# Reading a minibinder's interface with an acyl transferase

The target is an acyl transferase from Flavobacteriales, possibly a single domain of it. Its binding site combines a helical surface with loops rich in charged residues.

Target sequence: MDRQGSNQSKAESKVKALRGELRELIHAGETYGGAKWEAFALRLFRFQAIHNVVYGQYVQLRGVDPEAVRSVAEIPFIPVETFQSHAVHVYAPEWRSPLQFRSSGTSGSRPSVHHVDDVDWYHEMALKGFELFFGKAHSSVFLGLLPGYLERNDSSLVDMVRHFMLTSGESSPETSFFMRDWPGLESRLNRLVESNSQNDVYLIGVTHALLQWVEALDVAAARHWSTLNLHVVETGGMKGQGPELVRSEVHDRLGKLVSNQGICSEYGMTELLSQAWSKGNGLFKAPSWMHVLVGSLDDPREWKVSRQQGRLHIIDLANIASCAFLASGDIGRVYEDGTFEVLGRYDHAEVRGCNLMAFDL

Starting minibinder, 86 residues: MKFTREEKIEILAEFTSKTIEELKKAKTTKERRKVRKKYGEELKKLGFDEQTIWMVFELADDPNLNTPEKIKEAVKEFAKLVGIEL

In silico complex, binder last:
């Protein structure tokens, strides 16, 4: 009997079974707070605490017995920084992932690495989340003010947008990424107007790239595109490409591009498998298999109530082969309806937030 | 900050131990927050970054960290796990 083959095969079988269970949970309309949703989250936690060596070590260091955990609020959330130094997955140590998503590493730290076992699962969940929030991807137009997949084959954002393009039937990844190709993007928008396109058009771009483009853009050109069903989706922030702007200022500046709707946003990270979306005002909605909790800035085990600021902790039940329970570097707040805001970075907030922590005392 | 690796481990273990002991005496959430703020500010003055300070806070509620040797090992293991360079 192959000891290593049998252990890897057991993990693969369990991951497949849990993915099937999650599909059923989603189909049944189960959400955070429901008994079936919580029971699934606890089974997933116990599976990951046993089979994910890195997460299991973290759980042990927190002094938590997985079998004694009775609620989601008791689950330890691993810091996302762990993905910078460790392979966070449920498989055997000799397993090599077929795909790795990497962060940009612009903070001077090592990039985070997410070892992905099944990119089709990532695509399925990303598409499902998008379509639940926006509507069908089929027949929509997807345009990226992003590096193309040939330049960034290890970006989860670029990979997701490429998959949306392929699903749409109206966008080719070879011709629909416009990193630093403003004339190409503008020509494509002009052709959509000329053809009297009534399809939804999603322009997805990194925040700083969108801002740079719009600041140089002729207002008459933007008015020309006003007949399109254009949705502008910003993500990724400024990445050091200018002053850090509050989201409302970003959306005010991008507002030239749209006439009757707010600027959309995407919330995701390399360590997650799922995304949250916003149609305006920086209010994000997570899909039913994702939930956001707010942790205390001064006590890792204290959960904040609705509307209080704190460290965003994310449950991503789709993240079955890695870790579903992540403590992010983001500061934000959650509302009674489960929508949330992202207000800054934990490390930036702690430097400036000596004053913010004084408000909590 | 110019501490050796071993000096950093000793300082972090000492602050973890102090935090554990004072948290045992704290009876309210406000008192617990004051304990953590006190030691967090002291660690910051010594030059430790926010991630390292939060490691101390995450270790401080573990009831099994009841000897100096266990605390030092936990500091080393946690730092290695989350990529803190000591």
């Amino acid at each position: 009997m192959d000891r290593q083959g049998s252990n890897q095969s057991k993990a693969e079988s369990k991951v497949k079974a849990l993915r099937g269970e999650l599909r059923e949970l989603i189909h049944a309309g189960e959400t955070y707070g429901g008994a079936k949703w919580e029971a699934f989250a606890l089974r997933l936690f116990r599976f990951q605490a046993i089979h994910n060596v890195v997460y299991g070590q973290y759980v042990q260091l927190r002094g938590v017995d997985p079998e004694a955990v009775r609620s989601v609020a008791e689950i330890p959330f691993i810091p996302v920084e762990t993905f910078q130094s460790h392979a966070v997955h449920v498989y055997a140590p000799e397993w090599r992932s077929p795909l790795q998503f990497r962060s940009s590493g612009t903070s001077g730290s090592r990039p985070s690495v997410h070892h992905v076992d099944d990119v089709d699962w990532y695509h399925e969940m990303a598409l499902k989340g998008f379509e639940l929030f926006f509507g069908k991807a089929h027949s929509s137009v997807f345009l990226g003010l992003l590096p193309g997949y040939l330049e960034r084959n290890d970006s989860s954002l670029v990979d997701m947008v490429r998959h949306f393009m392929l699903t749409s039937g109206e966008s080719s990844p070879e011709t629909s990424f416009f990193m630093r190709d403003w004339p190409g993007l503008e020509s494509r928008l002009n052709r959509l107007v000329e053809s009297n396109s009534q399809n939804d058009v999603y322009l997805i771009g990194v925040t700083h790239a969108l801002l740079q483009w719009v600041e140089a853009l002729d207002v008459a050109a933007a008015r020309h595109w006003s007949t399109l069903n254009l949705h502008v989706v910003e993500t990724g922030g400024m990445k050091g490409q200018g002053p850090e702007l509050v989201r409302s200022e970003v959306h005010d500046r991008l507002g030239k591009l749209v006439s009757n709707q707010g600027i959309c946003s995407e919330y995701g990270m390399t360590e997650l498998l799922s995304q949250a979306w916003s149609k305006g005002n920086g209010l994000f909605k997570a899909p039913s298999w994702m939930h956001v909790l707010v942790g205390s800035l001064d006590d890792p085990r204290e959960w904040k109530v609705s509307r209080q600021q704190g460290r965003l902790h994310i449950i991503d039940l789709a993240n079955i082969a890695s870790c579903a329970f992540l403590a992010s570097g983001d500061i934000g707040r959650v509302y009674e309806d489960g929508t949330f805001e992202v207000l800054g970075r934990y490390d930036h907030a702690e430097v400036r937030g000596c004053n913010l922590m004084a408000f909590d005392l | 900050m110019k501490f050796t690796r071993e000096e950093k481990i000793e300082i972090l273990a000492e602050f973890t131990s102090k935090t554990i002991e004072e948290l045992k005496k704290a009876k309210t959430t406000k008192e617990r927050r004051k304990v953590r703020k006190k030691y967090g500010e002291e660690l910051k003055k010594l030059g430790f970054d926010e991630q390292t300070i939060w490691m101390v806070f995450e270790l401080a509620d573990d009831p099994n960290l009841n000897t100096p040797e266990k605390i030092k090992e936990a500091v080393k293991e946690f730092a290695k796990l989350v990529g803190i360079e000591l």

All structures and binding outcomes here are computed predictions, not laboratory measurements. Each variant edits the current lead, meaning the best binder so far, and is compared with it.

## Arginine 33 to glutamate, arginine 36 to alanine

Q: What happens when the binder's second helix gives up these positive charges?

A: Predicted binding is reduced. Arg33 and Arg36 form salt bridges with target Glu302 and Asp299, respectively, whereas the variant cannot be placed reliably. A more negative helix probably suits this acidic loop poorly, though neither edit is tested alone.

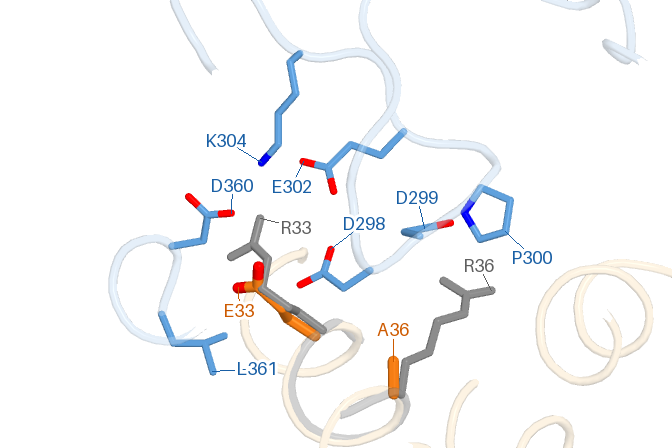
Arginine 33 to glutamate and arginine 36 to alanine, overlaid on the earlier pose near target Asp299 and Glu302, with old side chains gray, new ones orange and target residues blue. Here and below, any dashes link polar atoms that lie close in one sampled model; a bond that most other predictions lack is treated as absent in the text.

## Lysine 80 to alanine, leucine 81 to proline

Q: How does the fourth helix respond to alanine and proline?

A: This pair reduces predicted binding, and the pose becomes uncertain. In the current lead, Lys80 only grazes the target, while Leu81 rests against target Gln57, Tyr58 and His86, with a backbone hydrogen bond to His86. Proline may disturb both the helix and that packing.

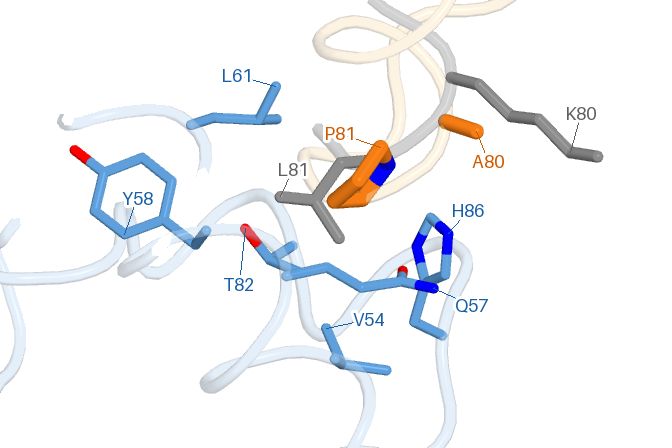
Leucine 81 to proline and lysine 80 to alanine, near target Tyr58 and His86.

## Phenylalanine 57 to leucine, leucine 81 to tyrosine

Q: Suppose one position loses an aromatic ring and another gains one?

A: Predicted binding is reduced, with no dependable pose. Binder Phe57 originally meets target Pro300. Leucine might cover it less well, or tyrosine might crowd the space Leu81 occupies; this variant cannot tell us which.

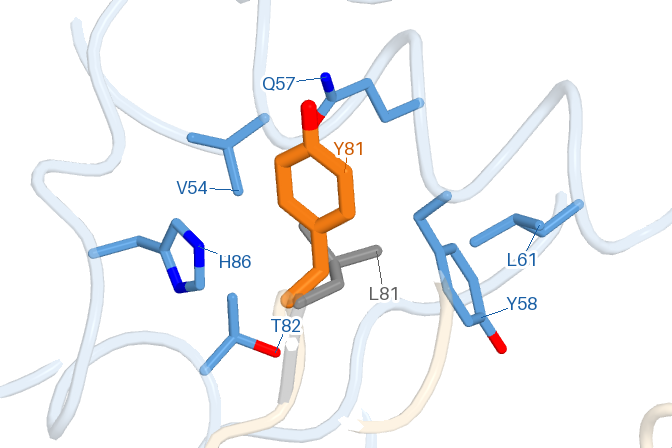
Leucine 81 to tyrosine, overlaid on the earlier pose near target Tyr58 and His86.

## Phenylalanine 78 to tyrosine

Q: What does adding a hydroxyl to this fourth-helix ring do?

A: Predicted binding is greatly improved, and the variant becomes the current lead. Either ring lies against target Tyr58 and Leu61, while binder Phe57 now also touches target Asp298. Tyrosine preserves aromatic packing and adds a polar tip, but the contacts do not explain so large a gain.

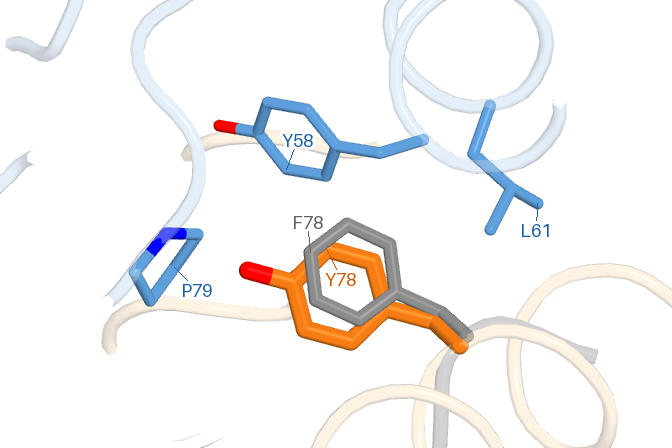
Phenylalanine 78 to tyrosine, beside target Tyr58, Leu61 and Pro79.

## Glutamate 50 to glutamine, tyrosine 78 to phenylalanine

Q: What if the hydroxyl comes off while the third helix loses a negative charge?

A: The result is reduced predicted binding. Gln50 hydrogen-bonds to target Tyr346, which glutamate scarcely reaches, and Phe78 keeps the ring's partners. However, binder Leu81 loses target Thr82, among other shifts. Given the previous variant, the missing hydroxyl is the likely cause.

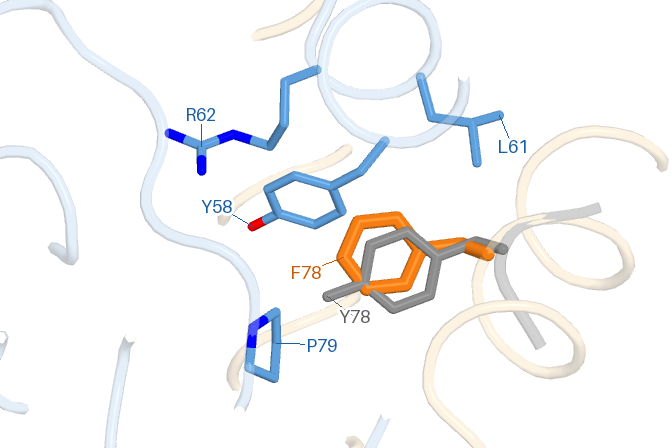
Tyrosine 78 to phenylalanine, beside target Tyr58, Leu61 and Pro79.

## Arginine 36 to leucine, lysine 80 to histidine

Q: How do leucine and histidine fare in place of these basic residues?

A: They improve predicted binding, and both are carried forward. Leu36 gives up arginine's salt bridge but still touches target Asp299. His80 lies against target His86 and makes a backbone hydrogen bond to it, where lysine hardly makes contact. That closer fit may outweigh the lost bridge, though the edits' effects cannot be separated.

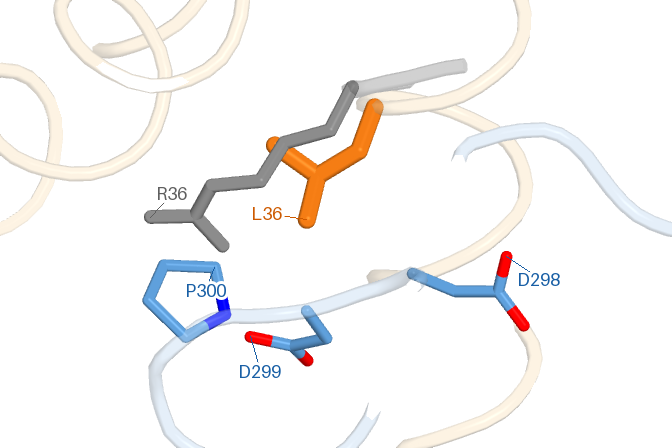
Arginine 36 to leucine, beside target Asp298, Asp299 and Pro300.

## Leucine 81 to tyrosine

Q: What does tyrosine do here as the only edit?

A: Predicted binding is greatly reduced. Binder Leu81 nestles among target Tyr58, Thr82 and His86, and with tyrosine no convincing complex emerges. The longer, rigid side chain probably does not fit this space.

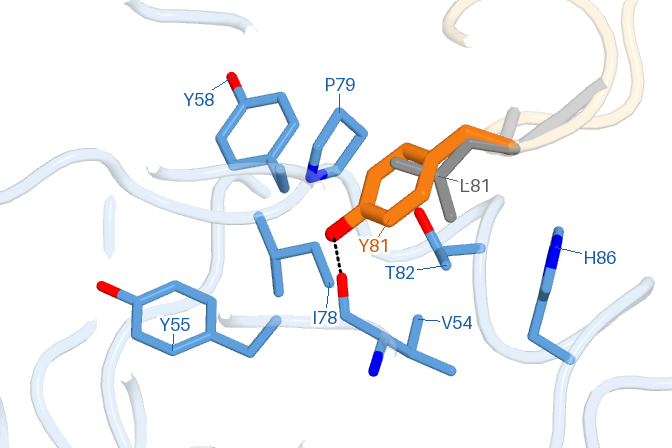
Leucine 81 to tyrosine, near target Tyr58, Thr82 and His86.

## Leucine 36 to lysine, lysine 37 to threonine

Q: And if a positive charge moves one step along the second helix?

A: Predicted binding is sharply reduced. Lys36 forms a salt bridge with target Asp299, and Thr37 hydrogen-bonds to target Asp298, where Lys37 has no steady partner. Meanwhile, binder Arg32, Gln51 and Trp54 each lose some packing. Those losses may matter, but do not clearly account for the size of the drop.

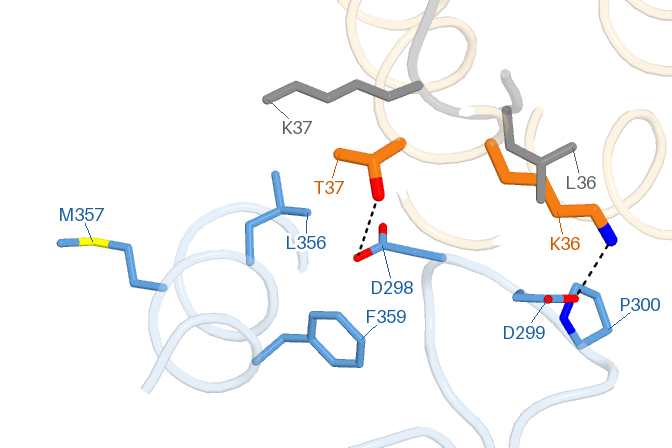
Leucine 36 to lysine and lysine 37 to threonine, near target Asp298 and Asp299.

## Tryptophan 54 to methionine, glutamate 77 to serine

Q: What comes of smaller side chains in the third and fourth helices?

A: Together they greatly reduce predicted binding. Trp54 spans the target loop from Leu297 to Pro300, while Met54 reaches only the ends of that stretch. Ser77 still touches target Leu61, but binder His80 loses target His86. Removing tryptophan's broad ring plausibly contributes.

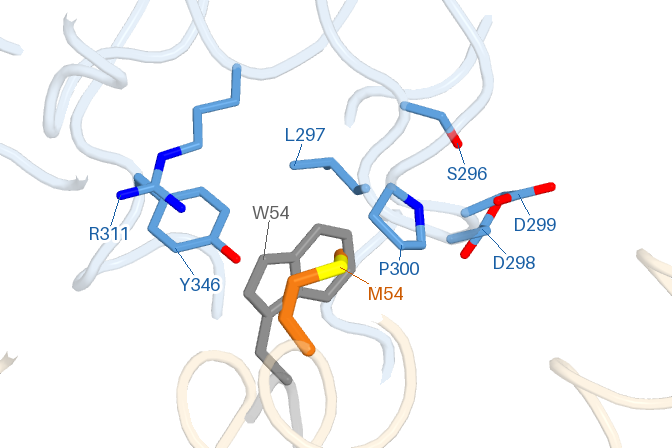
Tryptophan 54 to methionine, beside target Leu297 through Pro300.

## Glutamate 50 to glycine, aspartate 62 to asparagine

Q: What follows when these acidic residues turn neutral?

A: Predicted binding is improved, and both edits join the current lead. In the binder's loop, Asp62 simply touches target Gly63; Asn62 also meets target Arg62 and hydrogen-bonds to the backbone of target Gln60 and Leu61. Its amide can donate hydrogen bonds, as charged aspartate cannot. Gly50 loses glutamate's packing against target His348, and its share in the outcome is unknown.

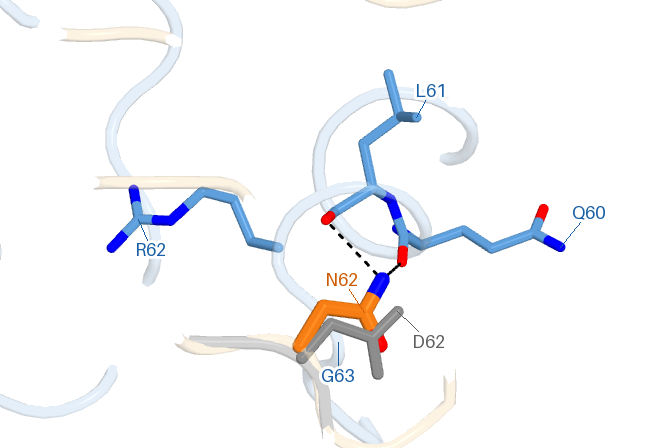
Aspartate 62 to asparagine, beside target Gln60 through Gly63.

## Asparagine 62 to threonine

Q: How does another neutral, polar residue compare?

A: Threonine reduces predicted binding. It keeps contact with target Arg62 but loses target Gly63 and the backbone hydrogen bonds, suggesting that asparagine's reach and amide matter.

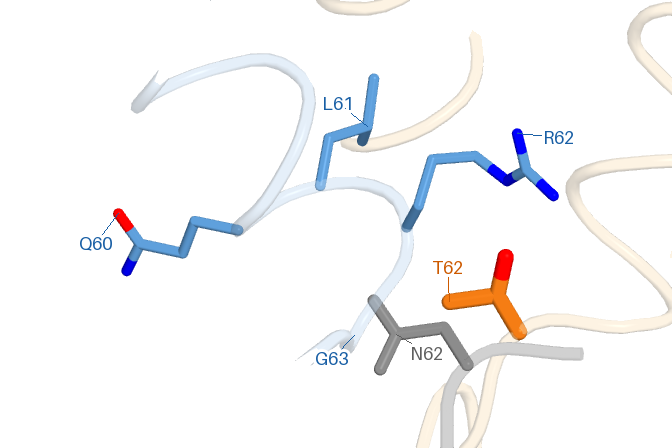
Asparagine 62 to threonine, beside target Gln60 through Gly63.

## Arginine 33 to isoleucine, glycine 50 to glutamine

Q: What about a branched hydrophobe in the second helix and an amide in the third?

A: Predicted binding is essentially unchanged, so the current lead stays. Ile33 touches target Asp299 but lacks arginine's salt bridge to target Glu302, and binder Trp54 loses much of its loop packing. Gains may compensate: binder Gln50 meets target Tyr346 and Glu350, and binder Lys37 forms a salt bridge with target Asp298.

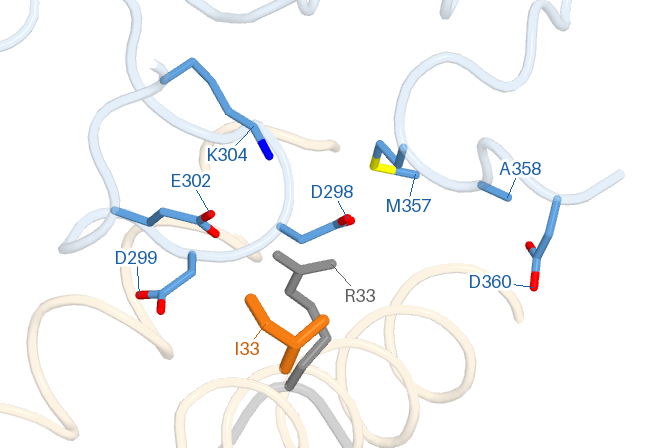
Arginine 33 to isoleucine, near target Asp298, Asp299 and Glu302.

## Leucine 59 to tryptophan, leucine 81 to serine

Q: Suppose one leucine grows while another becomes small and polar?

A: Predicted binding is greatly reduced, leaving no trustworthy pose. In the current lead, Leu59 contacts target Leu61, and Leu81 sits beside target Tyr58. Tryptophan could crowd the first spot, and serine could leave the second underfilled.

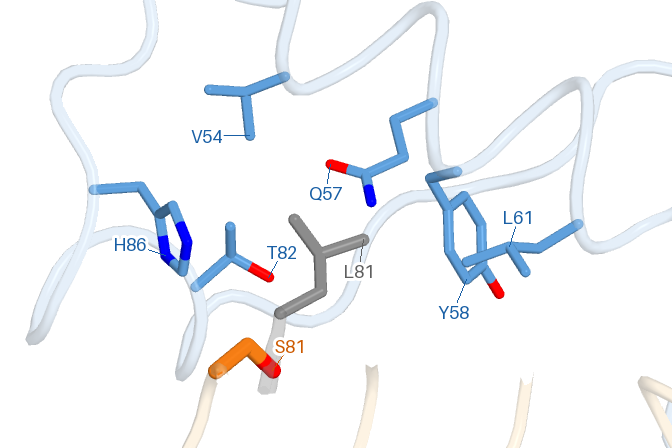
Leucine 81 to serine, overlaid on the earlier pose near target Tyr58, Thr82 and His86.

## What this target wants from a binder

The best design overall combines arginine 36 to leucine, glutamate 50 to glycine, aspartate 62 to asparagine, phenylalanine 78 to tyrosine and lysine 80 to histidine. Its predicted binding is greatly improved over the start, and its interface is modelled with confidence.

Final sequence: MKFTREEKIEILAEFTSKTIEELKKAKTTKERRKVLKKYGEELKKLGFDGQTIWMVFELADNPNLNTPEKIKEAVKEYAHLVGIEL

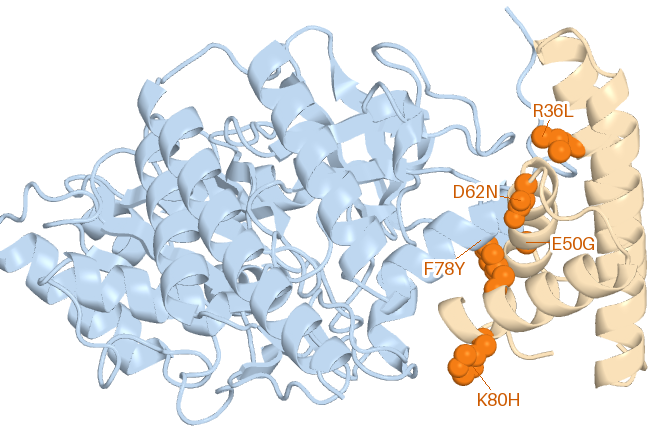
The final complex, with the target pale blue, the binder pale orange and side chains that differ from the start as orange spheres.

Against the target's helical surface, the predictions favor tyrosine at binder position 78, a compact hydrophobic leucine at 81, and asparagine at 62 to bond with the target's backbone. Single edits support each choice.

At the target's acidic loop, they favor the binder's aromatic Trp54 and Phe57, with Arg32 and Arg33 supplying salt bridges, although that evidence comes from contacts and paired edits, and Arg33 appears replaceable in one pairing. Binder Leu36 and His80 are favored together, and Gly50 alongside Asn62.

The predictions argue against tyrosine at binder position 81 and threonine at 62. Less directly, they disfavor proline or serine at 81, shrinking Trp54, and making the second helix more acidic. A new salt bridge or hydrogen bond does not guarantee better predicted binding, so weigh it against the packing around it.